Student: How can a nanobody hold a site where greasy side chains lie among charged loops, and covering one kind of group risks stripping water from the other? The target is pyrroline-5-carboxylate reductase from Gammaproteobacteria, possibly just one domain.

Target sequence: MQHRKITFIGAGNMARAIIAGLVSGGYPANLISVCAPSPNNRDALAADYGIISSADNAACAQEADVVVLAVKPQLMADVCQALQGQVSFDGKLVLSIAAGVQVERFYQLLGQSLNIVRIMPNTRRWSEKA

Starting nanobody: DVQLVESGGGLVQAGGSLGLSCAASGTKLTPDEMGWYRQAPGKQREMVATSSSGGTTNYADSAKGRFTISRDNAKNTVYLQMNSLKPEDTAVYYCNYRLIFVPSFQVDYWGQGTQVTVSS

Tutor: The binder's CDR3 loop lays Phe101, Val102 and Phe105 on the hydrophobic patch, while CDR1 meets target Arg4 and Asp90. Numbering runs sequentially along each chain. All structures and binding effects here are computed, and none has been tested experimentally.

Student: Is this binder improved by Lys28Leu?

Tutor: It appears so in the predictions, and this becomes the parent. CDR1 gives up a salt bridge to target Asp90, and the leucine only grazes target Asn115. Binder Asp108 also loses its bridge to target Arg125. However, binder Asp1 leaves the like-charged target Glu128 and forms a backbone hydrogen bond with target Leu114, so the gain may come from resettling.

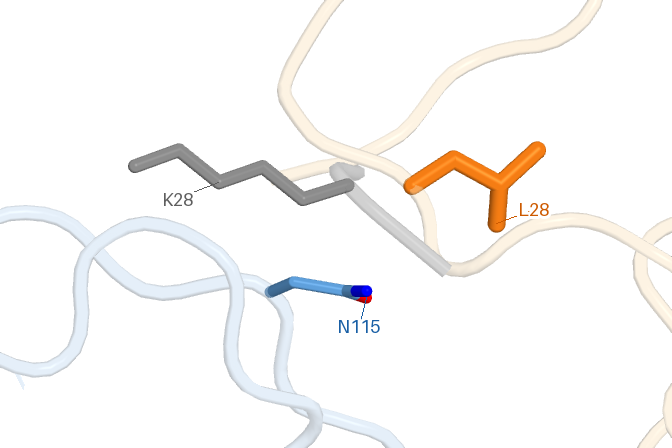
Lys28Leu near target Asn115, with the old binder laid onto the new pose; old side chains are gray, new ones orange and target residues blue. Dashes in these pictures mark polar contacts in a single prediction; only those that persist from model to model count as bonds in the text.

Student: Would Leu28Ile + Gln106Arg tighten or loosen the grip?

Tutor: Tighten it, by prediction, so both are kept. Isoleucine brushes target Asn115 as leucine did. In CDR3, Arg106 skims target Arg124, Arg125 and Trp126, where glutamine skimmed Arg125 and Ser127. These faint contacts explain little, and neither replacement can be credited alone.

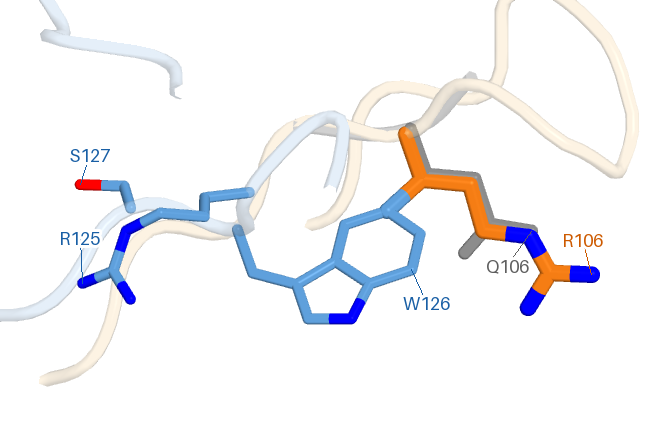
Gln106Arg beside target Arg125, Trp126 and Ser127.

Student: How does Pro31Tyr + Arg106Trp alter the interaction?

Tutor: The modelled interaction is greatly diminished. Tryptophan packs against target Arg125, but binder Phe101 loses contact with target Arg4. Neither residue at CDR1 position 31 touches the target steadily. Losing proline's rigidity or adding tryptophan's bulk could be responsible.

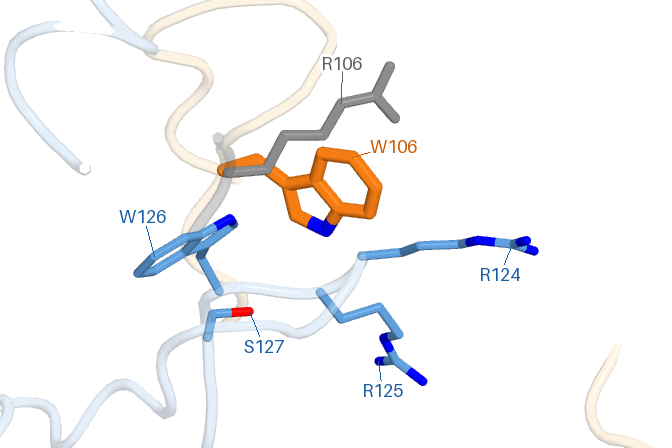
Arg106Trp with target Arg124, Arg125, Trp126 and Ser127.

Student: Does binding rise after Leu29Arg + Ile100Thr?

Tutor: No, predicted binding falls sharply. In CDR1, Arg29 trades leucine's packing on target Leu93 for a salt bridge to Asp65, while CDR3 position 100 still touches target Met1. Binder Thr30 loses its backbone hydrogen bond to target Arg4. The new bridge may not repay these losses, though either replacement could be at fault.

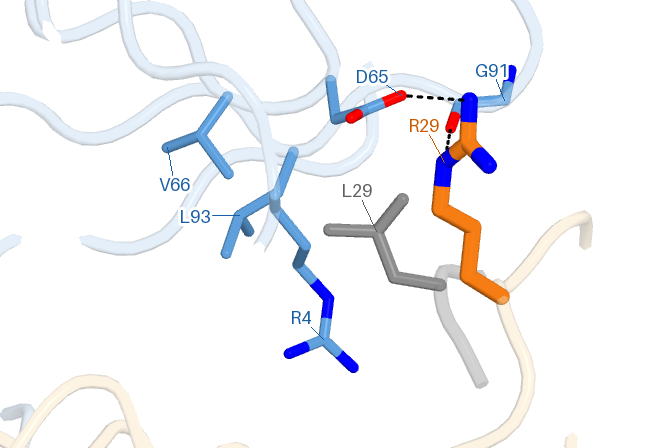
Leu29Arg among target Arg4, Asp65, Val66, Gly91 and Leu93.

Student: Is the parent improved by Tyr109Gln?

Tutor: It appears so computationally, and this mutant is the new parent. At the end of CDR3, glutamine keeps tyrosine's hydrogen bond to target Asn115 and its packing on Val117. Binder Val2 takes over the backbone bond to target Leu114, and Asp1 bonds to target Ser113. The slimmer side chain may let the binder's N-terminus settle better.

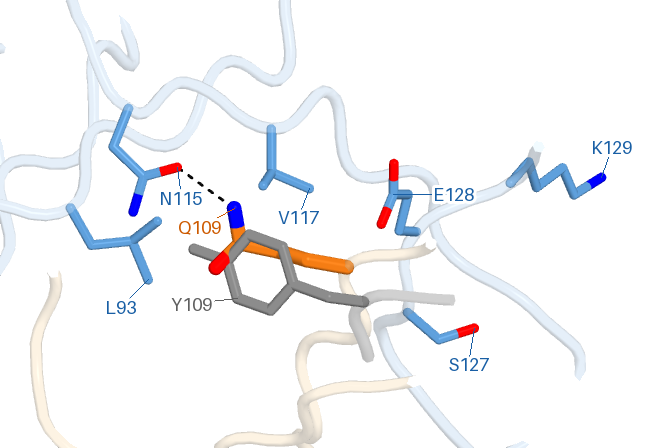
Tyr109Gln with target Asn115, Val117 and neighbouring residues.

Student: Would Leu29Phe tighten or loosen the grip?

Tutor: Loosen it considerably, the model suggests. Leucine now rests on target Asp65, and the ring reaches Arg4, Val66 and Leu93 as well. Yet binder Leu99 loses target Arg4, and the Val2 backbone bond goes. As with arginine here, a larger side chain may displace neighbouring contacts.

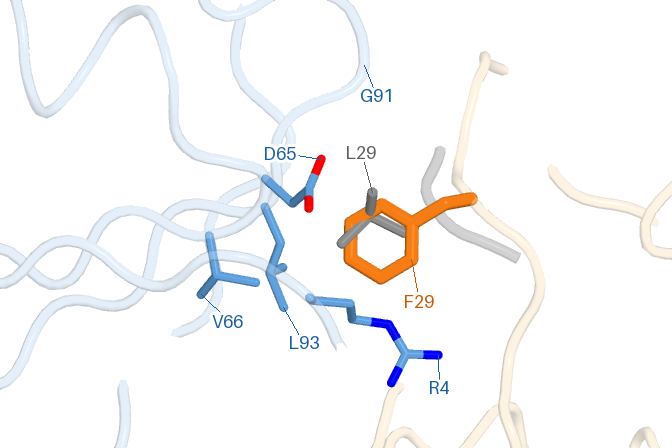
Leu29Phe among target Arg4, Asp65, Val66, Gly91 and Leu93.

Student: What does Phe105Gln + Asp108Asn do to the interaction?

Tutor: It is greatly diminished in the prediction, with no reliable docking. Binder Phe105 sat among target Ile18, Leu22, Leu95, Ile119 and Trp126, whereas Asp108 only grazed target Val117 and Glu128. A polar amide in that greasy pocket is the likelier cause, though this pair cannot establish it.

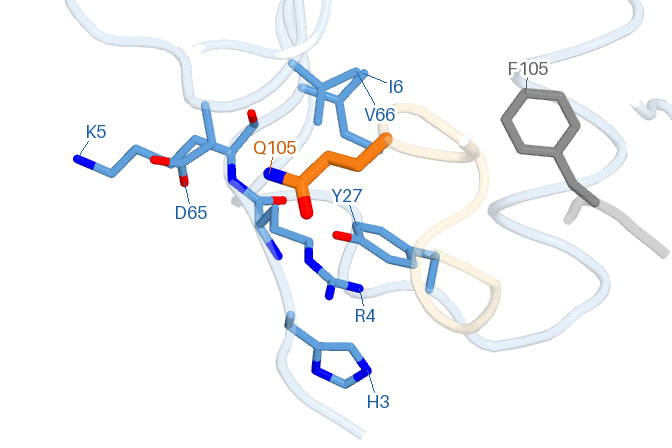
Phe105Gln, with the mutant laid onto the parent's pose and target residues including Arg4, Ile6, Tyr27 and Val66.

Student: Does binding rise after Val107Ser?

Tutor: No, it is expected to fall steeply, and the binder's placement becomes uncertain. This CDR3 valine covered target Leu95 and Val117. Serine is smaller and polar, so it probably leaves that hydrophobic surface poorly covered.

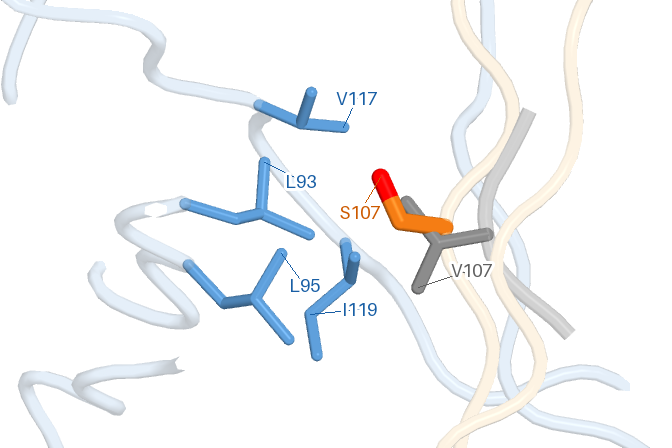
Val107Ser near target Leu95 and Val117, with the mutant laid onto the parent's pose.

Student: Is the binder improved by Ile28Pro?

Tutor: It appears not; predicted binding worsens greatly. Proline packs on target Gly91, Lys92 and Asn115, where isoleucine only brushed Gly91 and Asn115. The binder's N-terminus also switches hydrogen-bond partners. Proline's constrained backbone may distort CDR1 despite the closer contact.

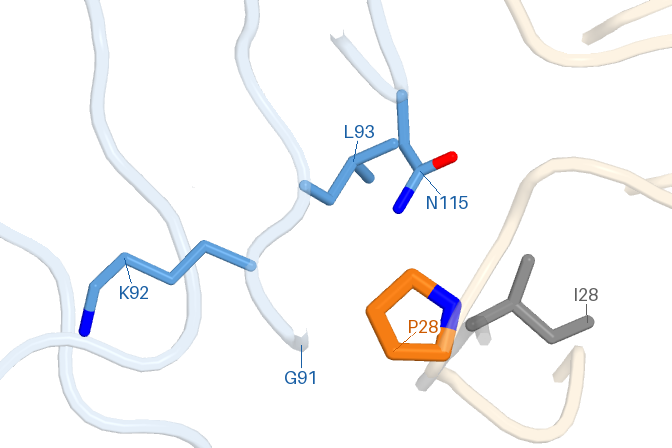
Ile28Pro beside target Gly91, Lys92, Leu93 and Asn115.

Student: Would Asp32His tighten or loosen the grip?

Tutor: Loosen it markedly, by prediction. The CDR1 aspartate formed a salt bridge with target Arg4, while histidine rests on target Met1 instead. Binder Leu99 loses Arg4 too. A mostly neutral ring presumably cannot hold the arginine as a carboxylate does.

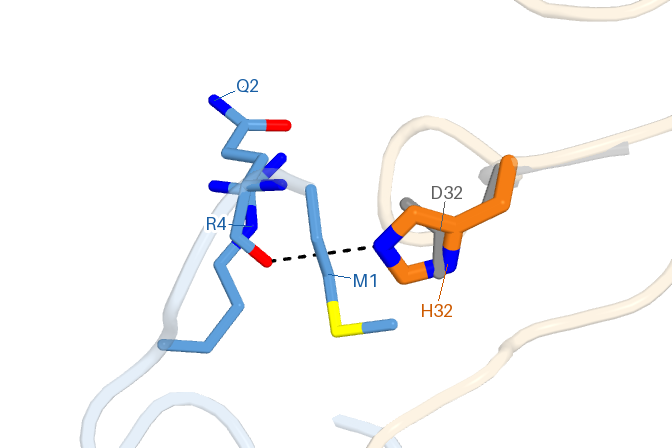
Asp32His near target Met1, Gln2 and Arg4.

Student: How does Asp108Asn alone alter the interaction?

Tutor: It leaves the modelled interaction about the same, so the parent stays. Asparagine still grazes target Val117 and drops the faint contact with Glu128. The charge seems dispensable, which points to Phe105Gln as the damaging half of the earlier pair.

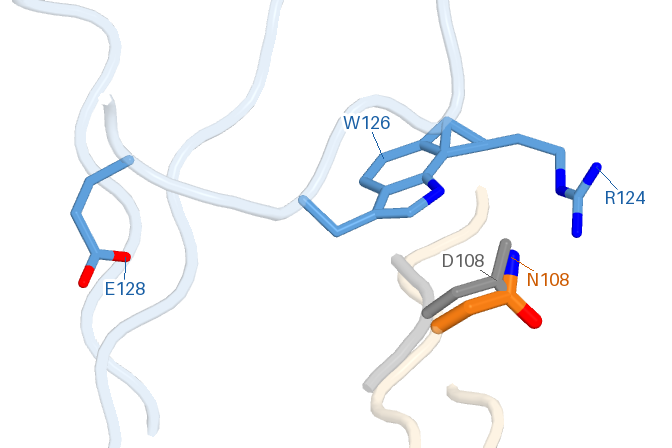
Asp108Asn near target Arg124, Trp126 and Glu128.

Student: Does binding rise after Asp32Gly?

Tutor: No, predicted binding drops heavily, and no convincing complex forms. Glycine has nothing to pair with target Arg4 and may also make CDR1 floppier. Together with histidine, this suggests that the salt bridge matters.

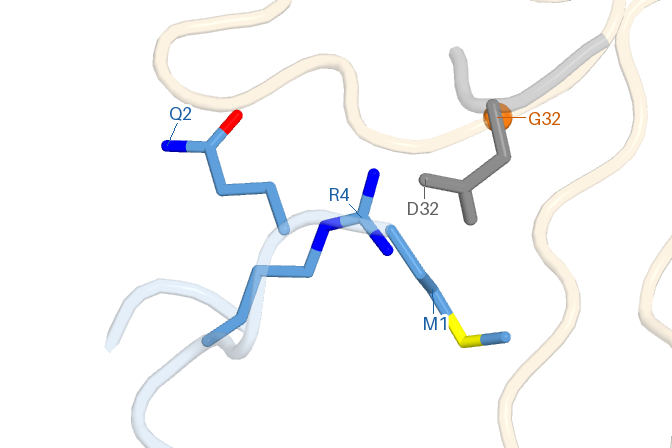
Asp32Gly near target Met1, Gln2 and Arg4, with the mutant laid onto the parent's pose.

Student: Is the parent improved by Leu99Pro?

Tutor: It appears not; computed binding is far worse, with no dependable arrangement. This CDR3 leucine packed on target Arg4 and Leu93. Proline has less reach and no backbone NH, so it may both lose that packing and misshape the loop.

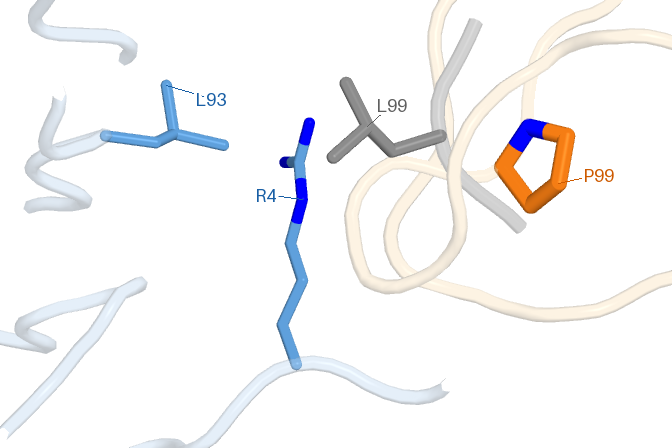
Leu99Pro with target Arg4 and Leu93.

Student: Would Ile28Lys + Leu99Tyr tighten or loosen the grip?

Tutor: Loosen it, in the model. Lysine packs on target Gly91 without regaining its original salt bridge, and tyrosine keeps target Leu93 but loses Arg4. The binder's N-terminal bonds to target Ser113 and Leu114 also disappear. Leucine did better than lysine at 28 earlier, but the blame here cannot be divided.

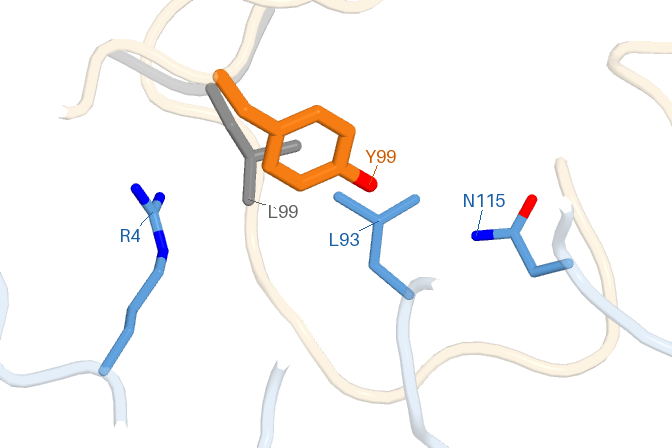
Leu99Tyr with target Arg4, Leu93 and Asn115.

Student: What does Asp108Glu do to the interaction?

Tutor: The predicted interaction is essentially unaltered, and the parent stands. Glutamate skims target Val117 and Glu128 just as aspartate does. This peripheral position seems to tolerate extra length as well as loss of charge.

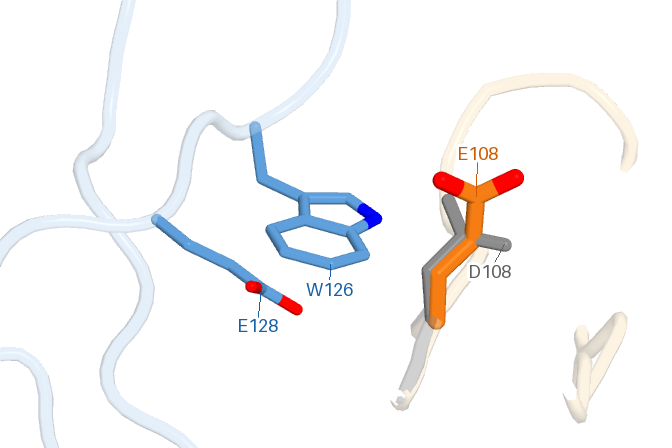
Asp108Glu near target Trp126 and Glu128.

Student: Does binding rise after Thr30Ala + Phe101Val?

Tutor: No, it is predicted to fall a long way. Binder position 30 loses its backbone bond to target Arg4. Val101 gains one and packs on target Val66 and Leu93, but abandons Ile6 and Tyr27, which the ring covered. Lost aromatic packing is a plausible cause, though neither replacement is isolated.

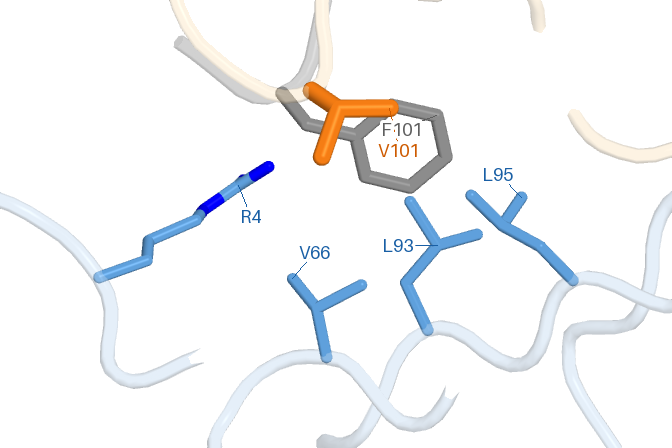
Phe101Val near target Arg4, Val66, Leu93 and Leu95, with the old binder laid onto the new pose.

Student: Is the binder improved by Thr27Ser?

Tutor: It appears not; the prediction hardly changes, so threonine stays. Its CDR1 packing on target Gly91 becomes light contact with Asp90, Gly91 and Asn115, while binder Leu29 regains target Leu93. The methyl group seems to matter little.

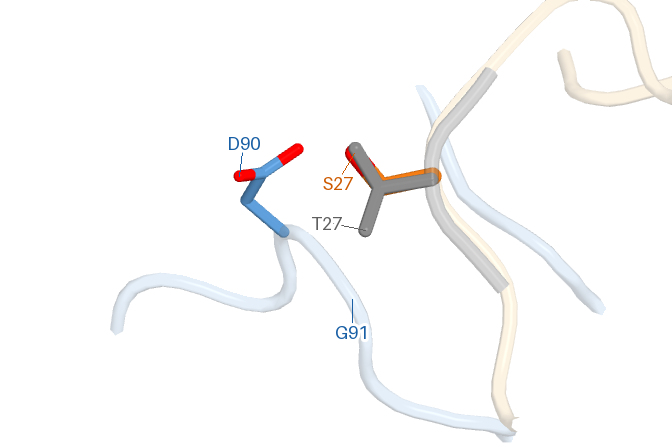
Thr27Ser beside target Asp90 and Gly91.

Student: Which design is best overall?

Tutor: The one carrying Lys28Ile + Gln106Arg + Tyr109Gln, which is predicted to bind far better than the start, with a confidently modelled interface.

Its sequence: DVQLVESGGGLVQAGGSLGLSCAASGTILTPDEMGWYRQAPGKQREMVATSSSGGTTNYADSAKGRFTISRDNAKNTVYLQMNSLKPEDTAVYYCNYRLIFVPSFRVDQWGQGTQVTVSS

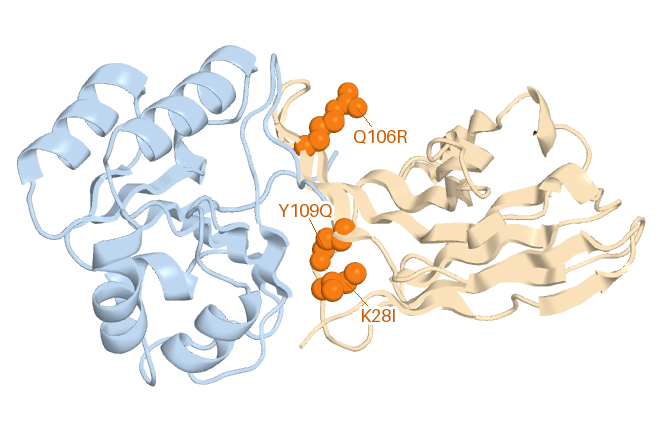
The final complex, with the target pale blue, the binder pale orange and side chains that differ from the start as orange spheres.

Student: What does this target want from a binder?

Tutor: The predictions favor a hydrophobic CDR3: Phe105 in the pocket around target Leu22 and Trp126, Val107 over Leu95 and Val117, Leu99 on Arg4 and Leu93, and probably Phe101 against Ile6 and Tyr27. Beside that core, they favor binder Asp32 paired with target Arg4, glutamine at 109 bonding to target Asn115, and aliphatic side chains at 28 and 29. Arg106 accompanies a gain without a clear reason, and positions 27 and 108 accept conservative replacements.

They disfavor polar residues at 105 or 107, proline at 28 or 99, extra bulk at 29 and loss of the carboxylate at 32. A replacement that adds contacts of its own can still lower predicted binding, so check what its neighbours lose.